The target is an archaeal phospholipase C/D domain-containing protein: MKEITHKGLARLVGLYGSHAIDSNDLQILESSSVEPDEKNREDLGKGMFEAIMTSIGWFADHTAKAKELSIQYINKASEAYNSGDHSWSRWLGWSFHFITDWATPYHSLKSMYRYISDSKSDKSNKGAANDDGFFLNFLKGVSGLLKFKVDHDKFEVICEERWQQDEPIIKDNFIKFKHNRMSFVDLEIFNEMMDELQVKCENLLLDWIINCTDQEFAQYMTDIAILMDAACCIVLG

The starting design is a 71-residue minibinder: MESEDELEYLESMSDEELKKLGRLVDKYVPKVYKFYKKDDPISDEELFIIFYITVIVVLDKERKKEEKKKK

Here is the predicted structure of the unmutated complex.
Amino acid sequence: MKEITHKGLARLVGLYGSHAIDSNDLQILESSSVEPDEKNREDLGKGMFEAIMTSIGWFADHTAKAKELSIQYINKASEAYNSGDHSWSRWLGWSFHFITDWATPYHSLKSMYRYISDSKSDKSNKGAANDDGFFLNFLKGVSGLLKFKVDHDKFEVICEERWQQDEPIIKDNFIKFKHNRMSFVDLEIFNEMMDELQVKCENLLLDWIINCTDQEFAQYMTDIAILMDAACCIVLG
Amino acid sequence: MESEDELEYLESMSDEELKKLGRLVDKYVPKVYKFYKKDDPISDEELFIIFYITVIVVLDKERKKEEKKKK
Repeated sequence: MKEITHKGLARLVGLYGSHAIDSNDLQILESSSVEPDEKNREDLGKGMFEAIMTSIGWFADHTAKAKELSIQYINKASEAYNSGDHSWSRWLGWSFHFITDWATPYHSLKSMYRYISDSKSDKSNKGAANDDGFFLNFLKGVSGLLKFKVDHDKFEVICEERWQQDEPIIKDNFIKFKHNRMSFVDLEIFNEMMDELQVKCENLLLDWIINCTDQEFAQYMTDIAILMDAACCIVLG
Repeated sequence: MESEDELEYLESMSDEELKKLGRLVDKYVPKVYKFYKKDDPISDEELFIIFYITVIVVLDKERKKEEKKKK
């Protein structure tokens, strides 16, 4: 997701969720929801191995570890809130960031595998070595990954545009579908809701976001906002 | 944006350049794997992340190295 979408979701939940968040904490919540993407990208002077290791850590945080990190920052926000530490809204914003990442289909390793698997057709014979199976699979893997990366960028641009167009519809839909049962949500229930969210979202790829109706897009945004609201209820009680 | 540039770069590579890329990826993937998974089995997800990120970083550094040679 891009900046407008991250901040927009955080603002929606903070204003219209189960817990009204005052203007000062809301501003921190919004700005912190994009801070994990602003994390250090400076790898100048790093050797090849160190650059790879740094990049793997960052990528894994935003994909495979996104659910785990969302829970870790809910816990950190809850500890800060219960001790009167003013940083609770910042850590809640970090949890929101990783909930959104988890709901992005292009952050799903299942979706990445599908792009590579769809290249299984073994039509190319560009390899010159005796054991060319590796080179053919390597080329298909790299091409599939770059295609996936291109489609991911296009998805995020369209999502940003549709958010801005549909914001009133999204607001009305979120208010309609938010659950009054959030007082019963704990981390076990949250974990289950996150798994269900990923299943709902894993097939909502580029073609879907181009062609979906405004109400379908609003429901996708609402499904994410409901998880963010659950996180708020865990932290703020 | 940058993904389209990397795809175009890969598609413009000669067979010799692709072989060099493959050898570099082969050099670093086992090193990264050994560092992360000394005694544990690696999941398909972890191997995919290692492979994907190794390719992207190798491509970026080789592209930048070639740009410096033109100066």

The site is a largely hydrophobic, helical surface. The binder's first helix lies against target V142, L146, K149 and V150, and its second crosses target F138, F49 and M53. Its third runs through the middle, meeting target I52, I56, F59, L109 and Y113. Nothing here was measured: the structures and all effects on binding are model predictions.

## Mutant 1: position 26

We begin with D to S at position 26, where the aspartate has no steady target contact. Introducing this change leaves predicted affinity about the same. Serine finds no partner either, which likely explains the indifference.

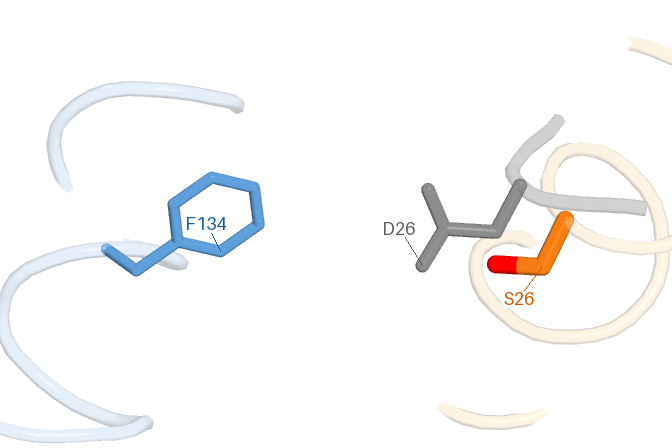
D to S at position 26 near target F134, with the old side chain gray, the new one orange and the target blue. In every panel, a dashed line is a polar contact in that particular model; the description keeps to bonds found in a majority of the models.

## Mutant 2: positions 4 and 45

E to D at position 4 comes with E to Q at position 45. Binder E4 touches target V150, while E45 rests on target L109 and Y113, with a backbone hydrogen bond to the latter. With both changes, affinity is expected to hold steady. The shorter D4 only grazes V150 and Q45 keeps just L109, suggesting that the lost contacts matter little.

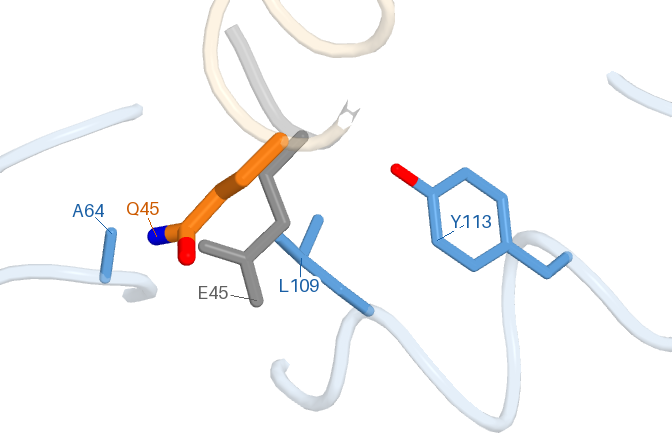
E to Q at position 45, with target A64, L109 and Y113.

## Mutant 3: positions 31, 32 and 53

This mutant has K to R at position 31, V to A at position 32 and I to V at position 53. The old residues touch target F49; F49 and M53; and S55, I56 and F59, respectively. It is predicted to associate more readily than the starting design, and becomes the incumbent.

Binder R31 and V53 keep the same partners, A32 makes only glancing contacts, and two backbone hydrogen bonds to target Y113 disappear. The contacts don't explain the gain, and no single change can claim it.

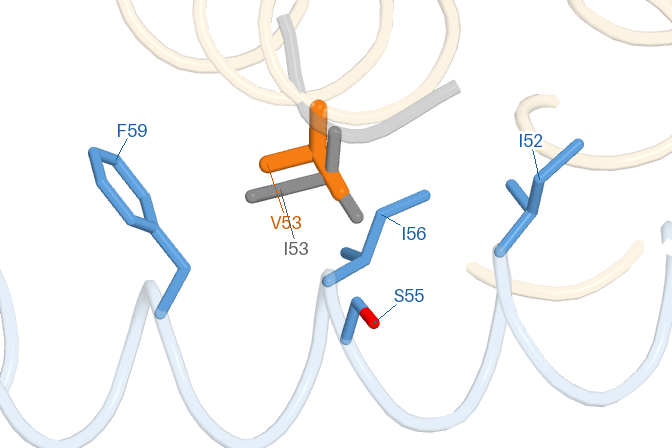
I to V at position 53, with target I52, S55, I56 and F59.

## Mutant 4: positions 3 and 26

Next are S to Q at position 3 and D to L at position 26. Binder S3 hydrogen-bonds to target K149 and D153 and touches V150; D26 has no steady partner. Modelled binding strength stays about level. Q3 keeps its packing without the hydrogen bonds, while L26 reaches target F135. These effects may be small, or may cancel.

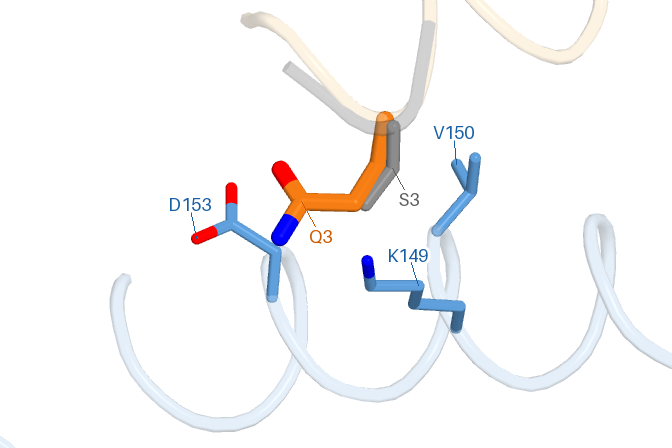
S to Q at position 3, with target K149, V150 and D153.

## Mutant 5: position 13

M to L at position 13 alters a loop residue with no steady target contact. Predicted binding is flat against the incumbent. Leucine also stays clear of the target, so this looks like a conservative swap outside the interface.

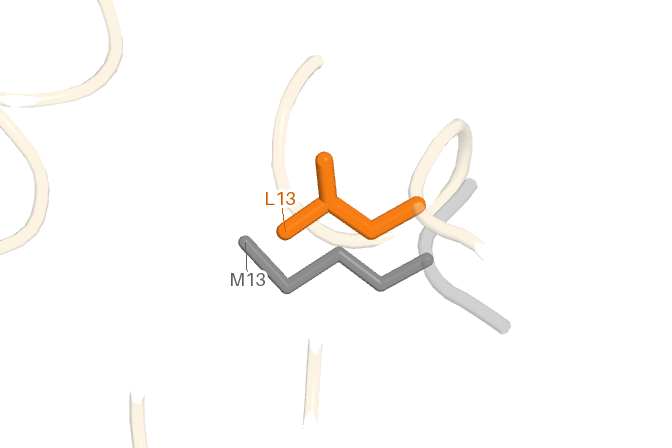
M to L at position 13, with no target residue close enough to draw.

## Mutant 6: position 35

F to K at position 35 replaces a ring that rests on target M53. The binder should now bind more avidly, according to the model, and the change is kept. Lysine touches both target F49 and M53. Its flexible carbon chain may fit along this hydrophobic patch while leaving the charged tip in water.

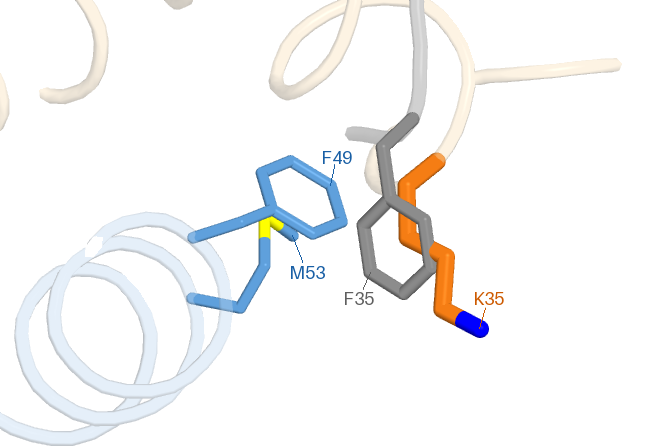
F to K at position 35, with target F49 and M53.

## Mutant 7: positions 45 and 53

Here we have E to D at position 45 and V to M at position 53. Binder E45 touches target L109, and V53 sits against target S55, I56 and F59. Introducing the pair raises predicted affinity, and both are carried forward.

Each keeps its partners. Elsewhere, binder I49 gains target I56, while binder L18 and the backbone of M13 reach target K126. Flexible methionine may fill its space better than valine, but its effect can't be separated from the aspartate's.

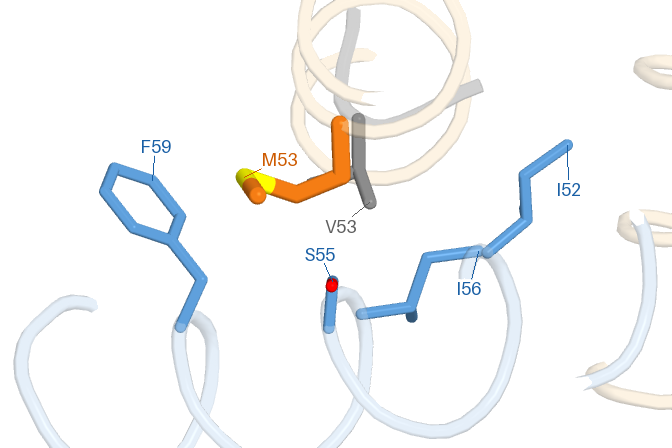
V to M at position 53, with target I52, S55, I56 and F59.

## Mutant 8: position 49

I to L at position 49 alters a residue nestled among target I56, F59, A60 and L109. With leucine there, affinity is expected to fall sharply. All four partners remain, though the distant contacts with target K126 go. Leucine branches one carbon farther out than isoleucine, so the likely lesson is that this pocket is particular about shape.

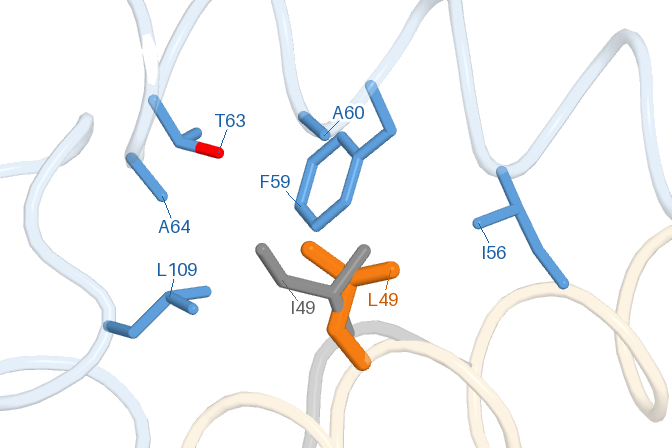
I to L at position 49, with target I56, F59, A60, T63, A64 and L109.

## Mutant 9: positions 26 and 28

D to L at position 26 is paired with Y to V at position 28. Binder D26 now grazes target F134, and Y28 lies across target M48, F49 and I52. The mutant is predicted to associate less readily than the incumbent.

L26 settles on F134, but V28 loses M48 and only brushes the other two. Since L26 was tolerated in mutant 4, losing the broad tyrosine ring is the likelier cause.

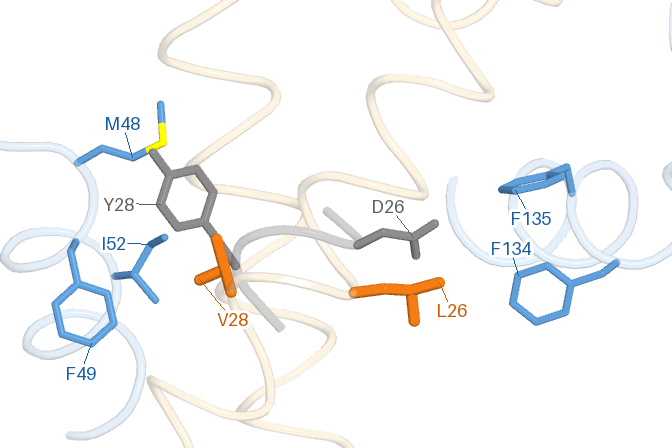
Y to V at position 28 and D to L at position 26, with target M48, F49, I52, F134 and F135.

## Mutant 10: positions 51, 53 and 59

This one combines F to A at position 51, M to V at position 53 and L to V at position 59. The old residues touch target F138; S55, I56 and F59; and L146, respectively. Modelled binding weakens.

Binder A51 touches target F134 instead of F138, V53 keeps its partners, and V59 loses steady contact. All three side chains shrink, so reduced hydrophobic packing is a plausible shared cause.

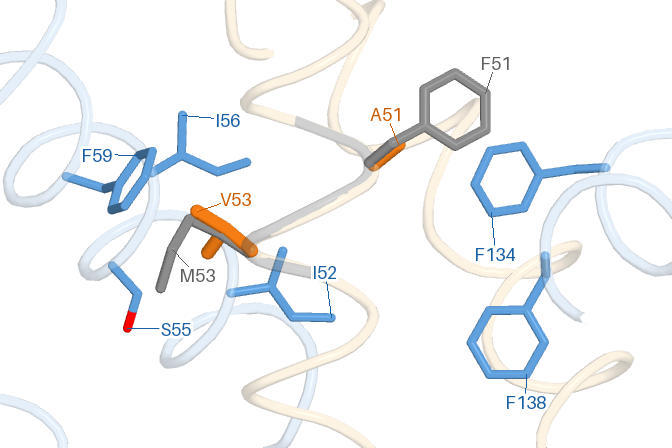
M to V at position 53 and F to A at position 51, with target I52, S55, I56, F59, F134 and F138.

## Mutant 11: positions 36 and 61

Y to A at position 36 accompanies K to H at position 61. Binder Y36 touches target I56, and K61 touches target M48. Predicted binding is far down against the incumbent. H61 still meets M48, but A36 no longer reaches the target. Uncovering I56 may be costly, though losing the lysine's reach and charge could also contribute.

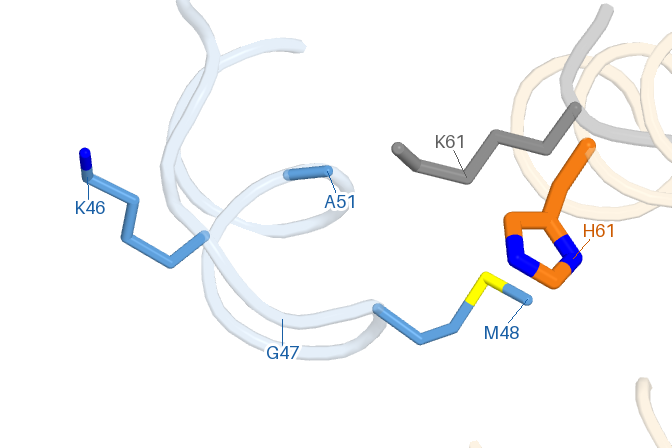
K to H at position 61, with target K46, G47, M48 and A51.

## Mutant 12: position 35

K to F at position 35 restores the starting residue in place of a lysine spanning target F49 and M53. This binder should bind less avidly, by the model's estimate. The ring touches only F49, and the target K126 contacts vanish. In both backgrounds, phenylalanine covers one of these two neighbours and lysine covers both, which may explain the preference.

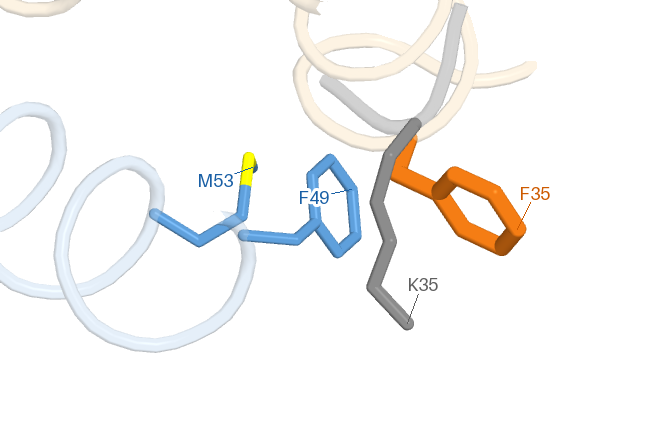
K to F at position 35, with target F49 and M53.

## Mutant 13: position 13

M to W at position 13 alters the loop whose backbone now hydrogen-bonds to target K126. Introducing tryptophan greatly lowers predicted affinity, and the model cannot place the binder with confidence. Leucine was tolerated earlier, so the bulky ring may disturb the loop, but without a reliable structure that is a guess.

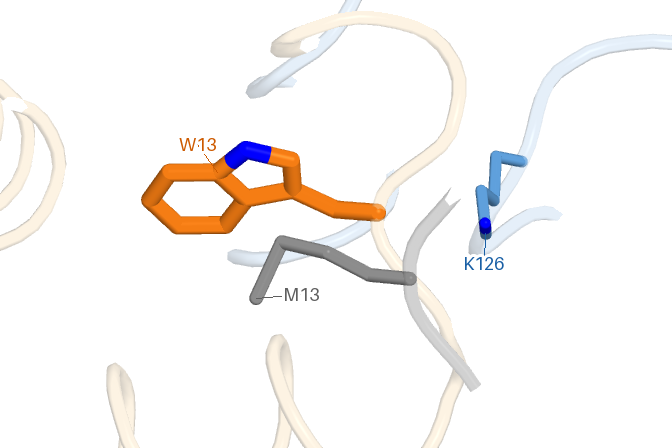
M to W at position 13 near target K126, with the mutant laid onto the earlier design's pose.

## Mutant 14: position 3

S to A at position 3 removes a hydroxyl from a residue that hydrogen-bonds to target D153 and touches K149 and V150. Affinity is expected to stay about where it is. Alanine keeps the packing without the bond. As mutant 4 also hinted, this bond seems dispensable, perhaps because water can replace it.

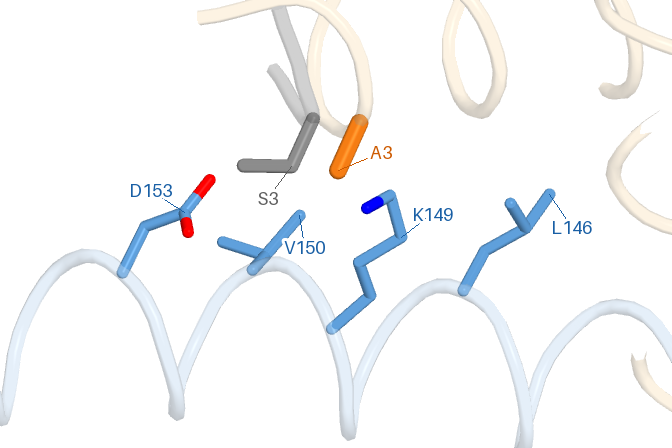
S to A at position 3, with target L146, K149, V150 and D153.

## Mutant 15: position 31

R to F at position 31 replaces an arginine lying against target F49. The mutant is predicted to associate far less readily. The new ring still touches F49, but binder Y28 loses its own contact there. A rigid ring may crowd its neighbour where a flexible cation can sit against the target's aromatic face.

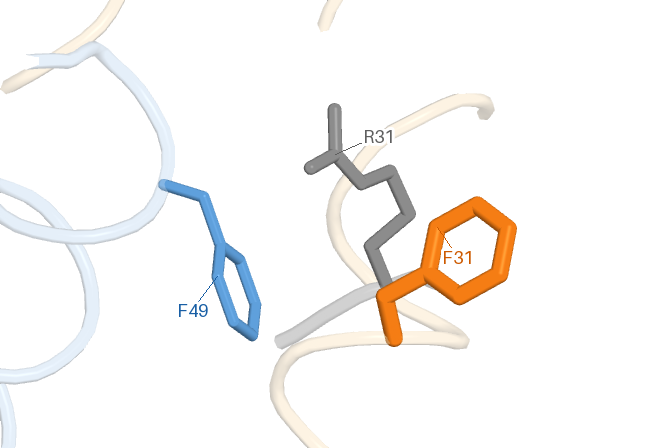
R to F at position 31, with target F49.

## Mutant 16: position 10

L to F at position 10 enlarges a residue touching target V142 and L146. Modelled binding strength grows, and this mutant becomes the incumbent. Phenylalanine keeps both partners and adds target L139 and S143, apparently covering more of this mostly hydrophobic helix face than leucine can.

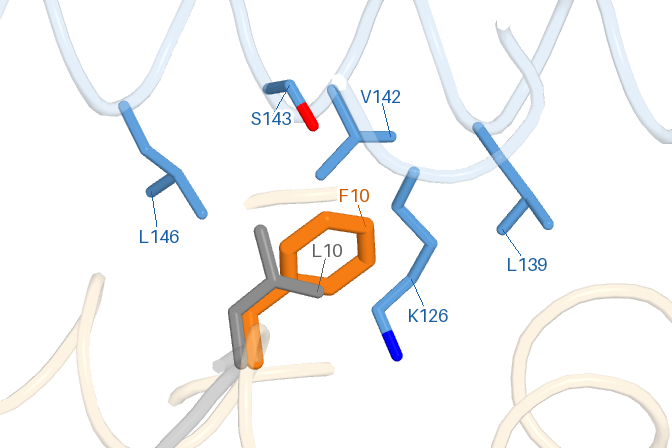
L to F at position 10, with target K126, L139, V142, S143 and L146.

## Mutant 17: positions 31, 53 and 58

R to E at position 31 joins M to F at position 53 and V to L at position 58. The old residues touch target F49; S55, I56 and F59; and M48, respectively. Predicted binding is far down against the incumbent.

Binder E31 and L58 keep their partners, but F53 loses S55, and neighbouring contacts rearrange. A negative charge beside target F49 or extra bulk at the centre could be responsible; this mutant can't tell them apart.

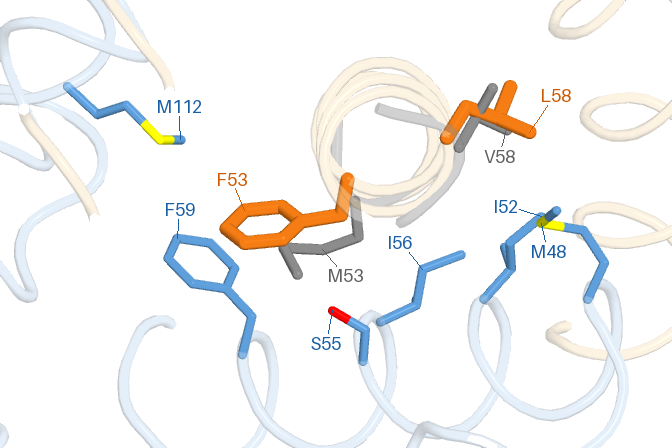
M to F at position 53 and V to L at position 58, with target M48, I52, S55, I56, F59 and M112.

## The overall best

The best design is mutant 16: MESEDELEYFESMSDEELKKLGRLVDKYVPRAYKKYKKDDPISDDELFIIFYMTVIVVLDKERKKEEKKKK

It differs from the start by carrying F10, R31, A32, K35, D45 and M53. Its predicted binding is far better, and its modelled interface is confident.

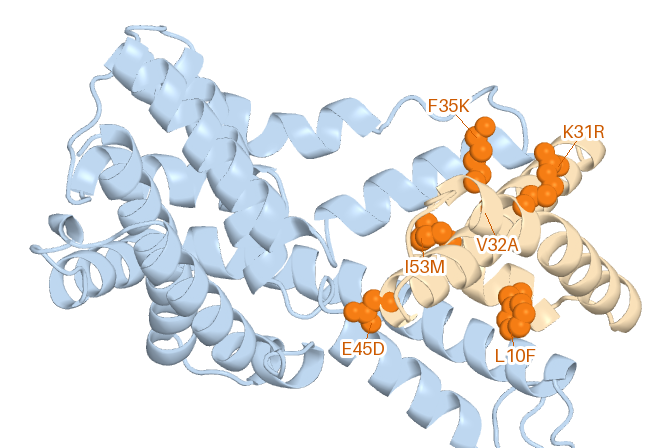
The final complex, with the target pale blue, the binder pale orange and side chains that differ from the start as orange spheres.

## What this target wants

The predictions favor a closely fitted hydrophobic centre: binder I49 against target I56, F59, A60 and L109, with M53 beside it, though the methionine was never tested alone. They also favor phenylalanine at binder position 10, against target L139, V142, S143 and L146, and long, flexible cations at positions 31 and 35, beside target F49.

Evidence from combined changes supports keeping binder Y28, Y36, F51, L59 and K61. Positions 3, 4 and 26 look forgiving. The predictions argue against leucine at binder position 49, phenylalanine at 31 or 35, tryptophan at 13, and trimming the large side chains that cover the target's hydrophobic surface.